# Side-chain swaps in a minibinder against an Algimonas head-tail connector protein

The target was the head-tail connector protein from Algimonas: MLIDLQPPPVEPITLAEAKAFIRVDHDDEDALITTLIASARDQLEAYLNTAMIARPMQVSVPAACEVRLPRWPVMSVETVLSDGVEISEYHVDLRRRPATLSVFATDHIEIAFTAGYGLGPEDVPAPLRQAMLLLVSCGFEHRDIDADTMPLMVDALTMPYRVVGL

The starting minibinder was: GLLELRNKDFRPFDDDSDYYYGIAFFYKNPDGTPDPGIPPIIEPRYASKTLEEAKERYKKLRKKYPGYVAELAKIYYDPSKNQ

Every structure and outcome here was computed, and none was confirmed by experiment.

## The surface around target L119

For the binder carrying E43L and Y68Q, predicted association was strongly disfavored relative to the reference, meaning the best design so far (here, the start). Binder E43 had rested against target M75 and L119, while binder Y68 had lain against target P9 and L119 and hydrogen-bonded to the A54 backbone. The variant could not be placed reliably on the target, and the pairing left each swap's share unclear.

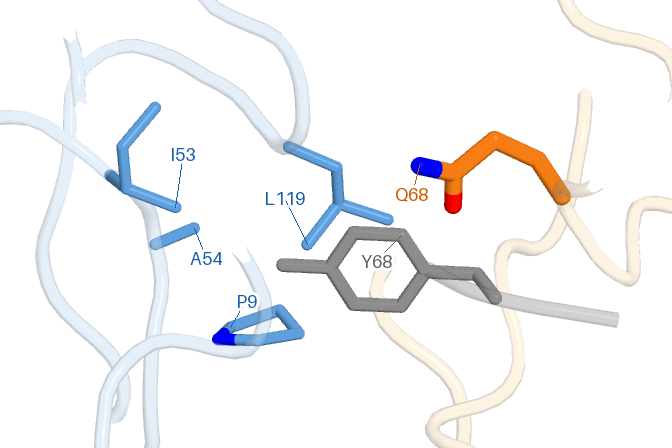
Binder Y68Q near target P9, I53, A54 and L119, with the old side chain in gray, the new one in orange and target residues in blue. Here and below, any dashes link polar atoms that lie close in one sampled model; only those that persist from model to model count as bonds in the text.

The Y65I swap had a very unfavorable predicted effect on binding. The binder's tyrosine had covered target L119 and G120, and with isoleucine no dependable binding arrangement emerged. A flat ring can lie close over a glycine, which a short, branched side chain probably could not reproduce.

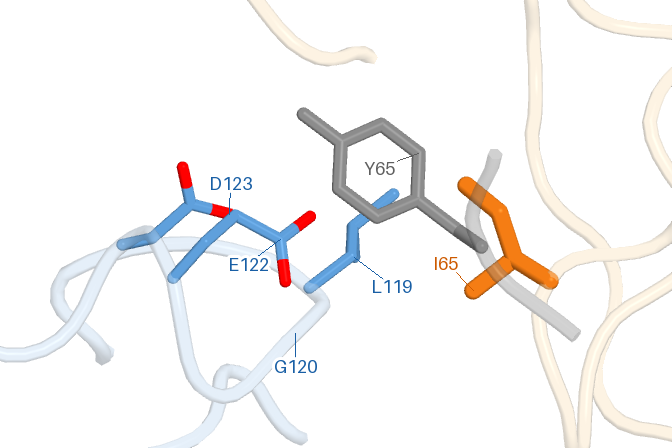
Binder Y65I beside target L119, G120, E122 and D123.

So here's the deal with the E43Y and Y65F variant: it was predicted to bind worse. Binder F65 still met target L119 and G120. Binder Y43 touched target M75, G118 and L119 and hydrogen-bonded to the Y117 backbone, and binder K64 gained a salt bridge to target E122. These richer contacts did not explain the decline.

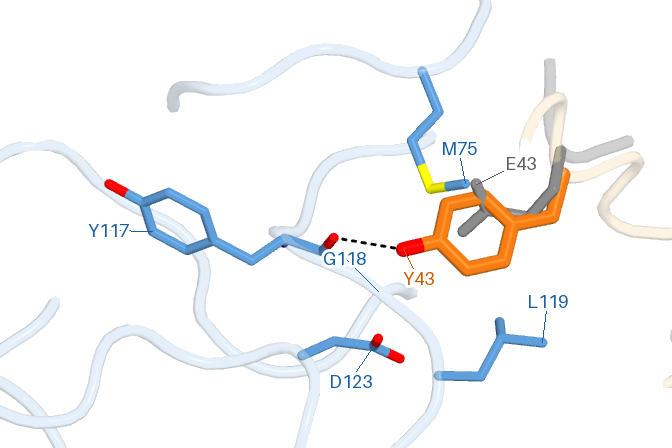
Binder E43Y with target M75, Y117, G118, L119 and D123.

## The target's M75–E78 strand and the P9 and D123 sites

The predicted interaction made by the D9T and F10Q variant gained strength, and this became the reference. Binder T9 kept the aspartate's hydrogen bond to the target V77 backbone and sat against V77 and V92 instead of S76, V77 and L94. Binder F10 had only grazed target M75, whereas Q10 hydrogen-bonded to its backbone and touched target S76. Binder K8 lost its bond to the target E78 backbone.

Glutamine's amide suits exposed backbone groups on a strand, and threonine offers a methyl group to nearby valines. Either could have helped, but neither swap was tried alone.

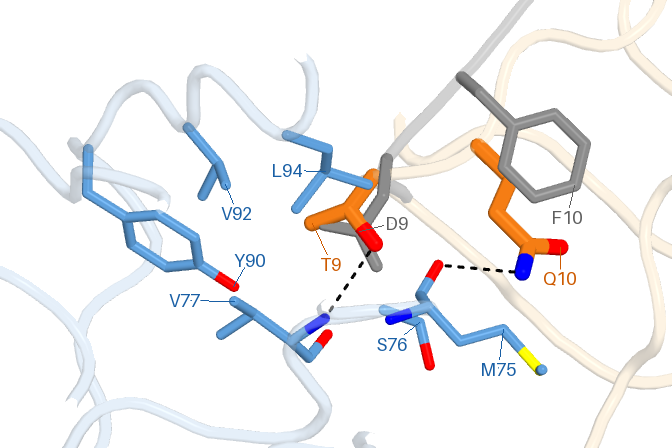
Binder D9T and F10Q with target M75, S76, V77, Y90, V92 and L94.

As for Y68E, the binder ended up with far worse predicted binding and no trustworthy placement. The swap put a negative charge where a ring had met nonpolar target P9 and L119, probably a poor trade because burying a carboxylate is costly.

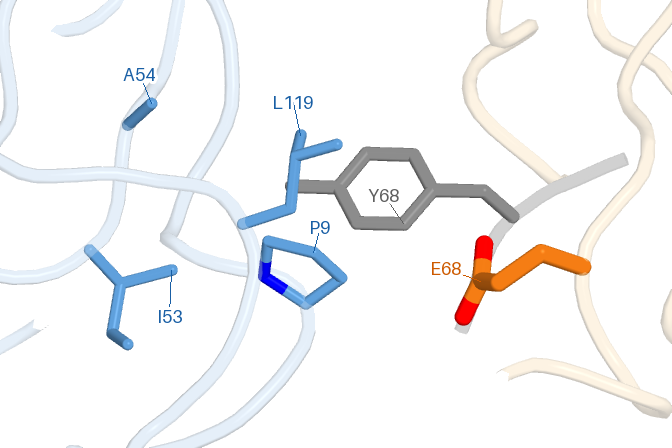
Binder Y68E, laid onto the earlier design's pose, with target P9, I53, A54 and L119.

The modelled complex with the N7T variant held together less tightly than the reference. Both side chains merely brushed target S76. Nearby, binder T9 lost its hold on target V77 and V92, backbone hydrogen bond included, while binder Q10 picked up target R95. The swap may have acted indirectly by shifting the adjoining binder loop.

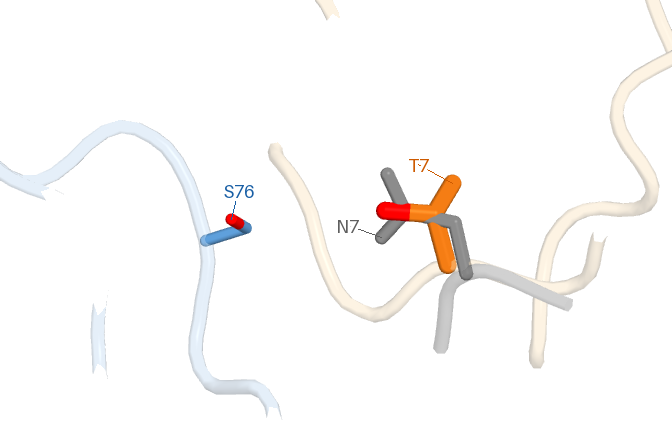
Binder N7T next to target S76.

For the binder carrying Y68Q alone, predicted association was strongly disfavored, and no reliable complex emerged. Glutamine can donate hydrogen bonds, but it presumably could not replace the ring lying against target P9 and L119. This suggested that Y68Q had been enough to sink its earlier pairing with E43L.

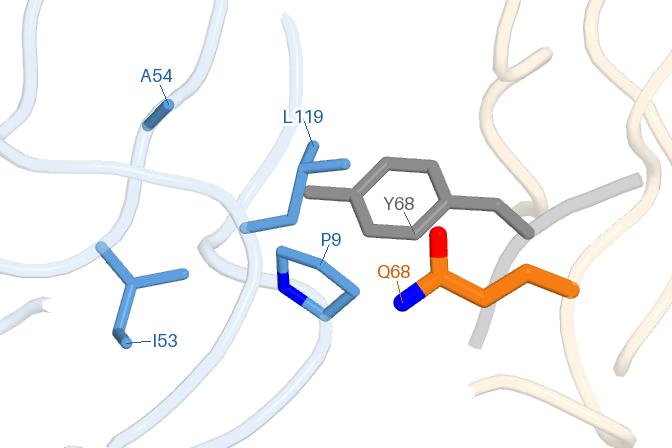
Binder Y68Q among target P9, I53, A54 and L119.

The computed effect of R45P was unfavorable for binding. The binder's arginine had formed a salt bridge with target D123, while proline made no lasting contact. Binder T9 also lost its hydrogen bond to target V77, although new contacts appeared at binder T9, E43 and K81. The missing charge pair was a plausible cause, as was proline's restriction of the loop.

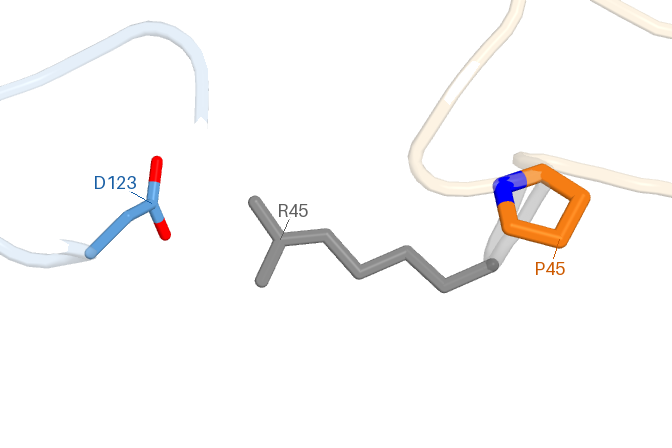
Binder R45P next to target D123.

With the N7Y variant, the deal was that predicted binding stayed about the same, so the reference stood. The tyrosine lost even the asparagine's faint touch on target S76. Gains elsewhere, including a salt bridge from binder K8 to target E78, may have offset the loss of binder T9's packing against target V77 and binder Y68's hydrogen bond to target A54.

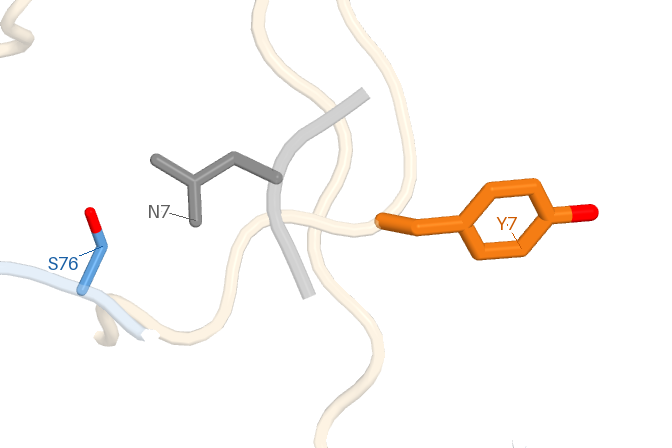
Binder N7Y next to target S76.

## Target A54, E78 and the S88–L94 stretch

The predicted interaction made by the I41M and Y68F variant lost a great deal of strength. Binder M41 met target A54, T114 and L119, just as isoleucine had. Binder F68 stayed against target P9 and L119 but, lacking a hydroxyl, lost the bond to the A54 backbone. That loss or methionine's extra flexibility could have been responsible.

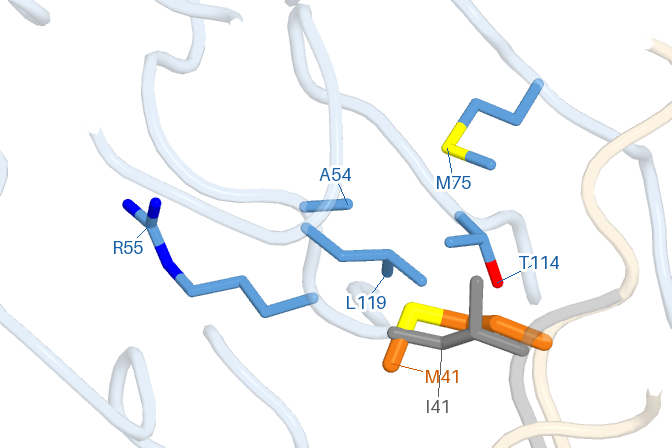
Binder I41M with target A54, R55, M75, T114 and L119.

As for P39T, the binder was expected to bind about as well as before, and the swap was not kept. Proline had leaned on target E78, which threonine only skimmed, while binder K81 gained contact with target Y90. Close packing at binder position 39 seemed dispensable.

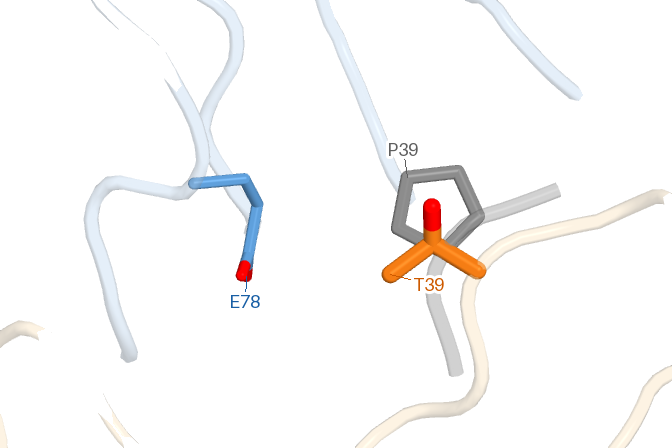
Binder P39T beside target E78.

The complex with the N7H and K81Y variant was predicted to be less tight than the reference. Binder H7 found no steady partner, and Y81 traded the lysine's salt bridge with target E89 for glancing contact with target H91 and V92. Binder T9 also left target V77 and V92 and bonded to the M75 backbone. Either the lost charge pair or the shifted loop might have mattered.

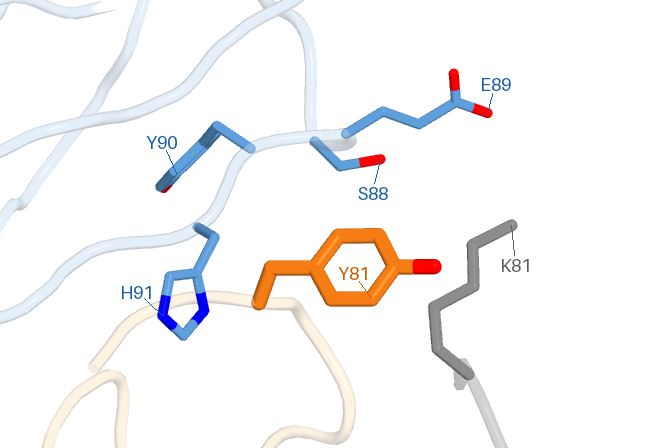
Binder K81Y, with the old binder laid onto the new pose, near target S88, E89, Y90 and H91.

For the binder carrying T9Y and Y68F, computed association was disfavored. Binder Y9 spread across target S76, V77, V92 and L94, kept the V77 backbone bond and added a hydrogen bond to target Y90. However, binder F68 again lacked the bond to target A54, binder Q10 lost its bond to target M75, and binder Y27 left target Q6. Those losses may have outweighed any benefit from the larger side chain.

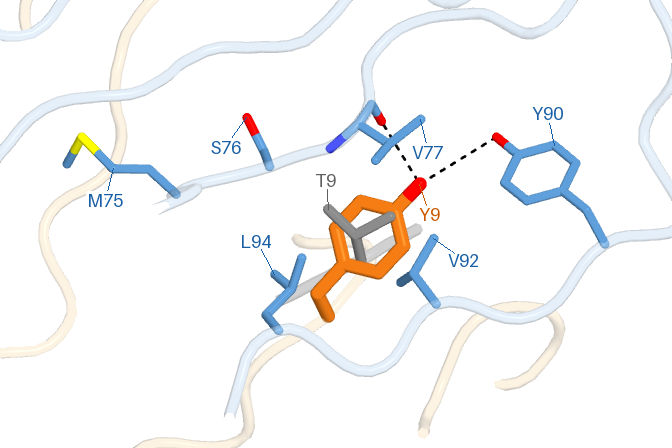
Binder T9Y with target M75, S76, V77, Y90, V92 and L94.

## The target's G118–D123 segment

Together, Q10Y and E43Q were neutral for predicted binding and were not carried forward. Binder Y10 gave up the glutamine's hydrogen bond to target M75, while binder Q43 settled more firmly against target M75 and L119 than glutamate had. Among other shifts, binder Y65 gained a hydrogen bond to target D123 and binder Y68 lost its bond to target A54. Gains and losses may have cancelled.

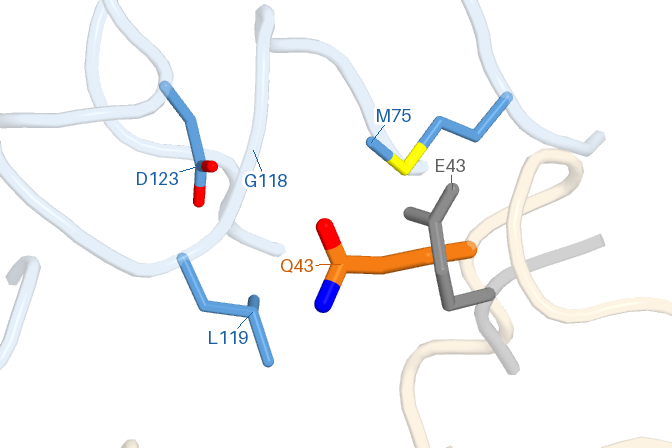
Binder E43Q with target M75, G118, L119 and D123.

Here's how the Y65M and K81Y variant went: it was predicted to bind worse. Binder M65 kept target L119 but no longer covered G120, and binder Y68 lost its bond to target A54. Binder Y81 exchanged the salt bridge with target E89 for contact with target Y90 and V92 and a hydrogen bond to the V77 backbone. The result fitted a preference for a ring at binder position 65, though K81Y could equally have contributed.

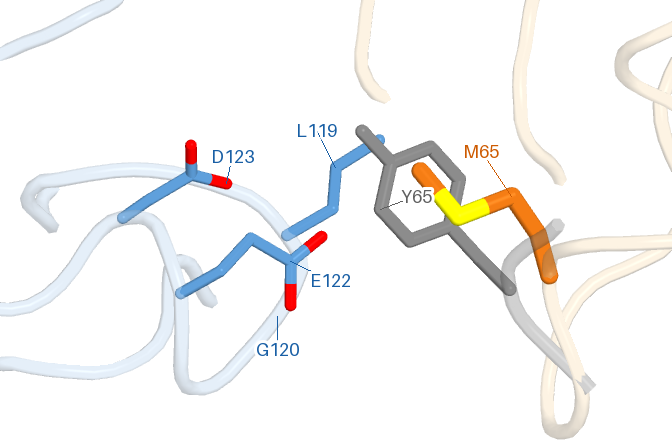
Binder Y65M beside target L119, G120, E122 and D123.

## The target's N-terminal loop and the L119 and Y90 sites

The predicted interaction made by the I38Y variant gained strength, making it the new reference. Isoleucine had touched only target Q6. Tyrosine reached target L5, Q6 and P56 and hydrogen-bonded to the L5 backbone, so its broader surface and polar tip probably explained the gain. Binder T9 lost its contacts with target V77 and V92, which were evidently not essential in this setting.

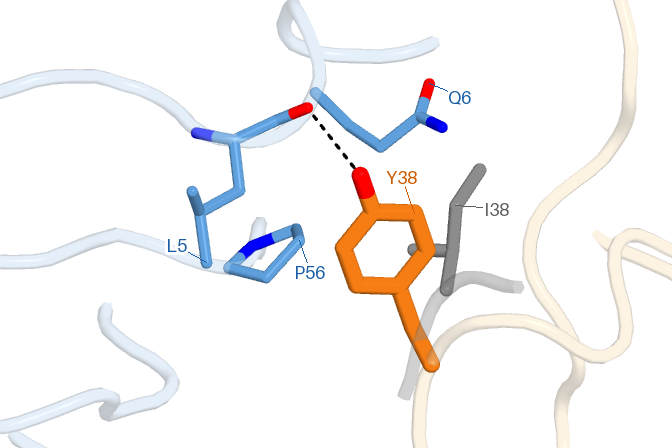
Binder I38Y with target L5, Q6 and P56.

As for F25P with K81A, predicted binding ended up far worse, with no credible placement on the target. Binder F25 had pressed against target L119, while binder K81 had hydrogen-bonded to target Y90 and the S88 backbone. Alanine's side chain cannot make those bonds, and proline may have disrupted the binder strand holding position 25 as well as removing its ring. The two effects could not be separated.

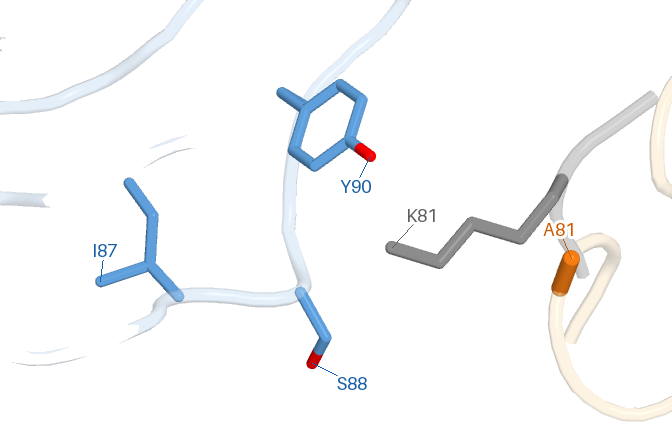
Binder K81A, laid onto the earlier design's pose, with target I87, S88 and Y90.

## The whole interface

The best design carried D9T, F10Q and I38Y and was predicted to bind far better than the start: GLLELRNKTQRPFDDDSDYYYGIAFFYKNPDGTPDPGYPPIIEPRYASKTLEEAKERYKKLRKKYPGYVAELAKIYYDPSKNQ

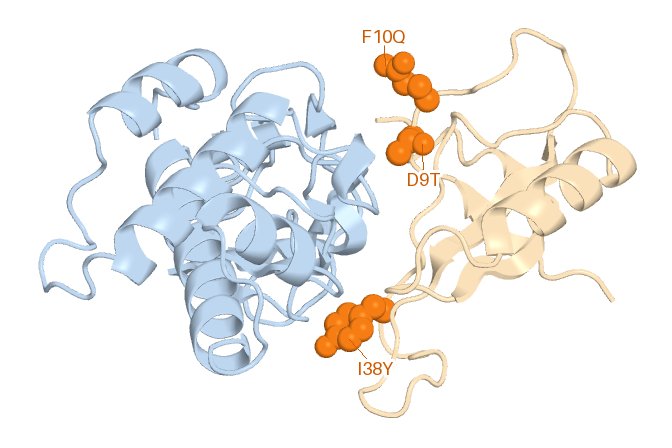
The final complex, with the target in pale blue, the binder in pale orange and side chains that differ from the start as orange spheres.

The predictions favored a largely aromatic and nonpolar cluster around target L119, supplied by binder F25, I41, Y65 and Y68, with E43 alongside. Tyrosine was preferred at both 65 and 68, since every variant replacing either fell behind. The ring at 68 appeared important, while its hydrogen bond to target A54 was less clearly required, having vanished in variants that broke even.

Around that cluster, the predictions favored binder Y38 reaching the target L5 backbone, with binder Y27 lying against target R55 and P56, and binder R45 pairing with target D123. Neutral polar threonine and glutamine at binder 9 and 10 were favored as a pair, though their backbone bonds did not persist in the final model. There, binder T9 touched target S76, binder Q83 took up target V77, V92 and L94, and binder K8 and K81 engaged target E78, S88 and Y90.

Binder position 39 tolerated threonine, and position 7 tolerated tyrosine but not threonine. The predictions argued against non-aromatic replacements at 65 or 68 and proline at 45, and, less certainly because those swaps came in pairs, against proline at 25 or giving up the lysine at 81.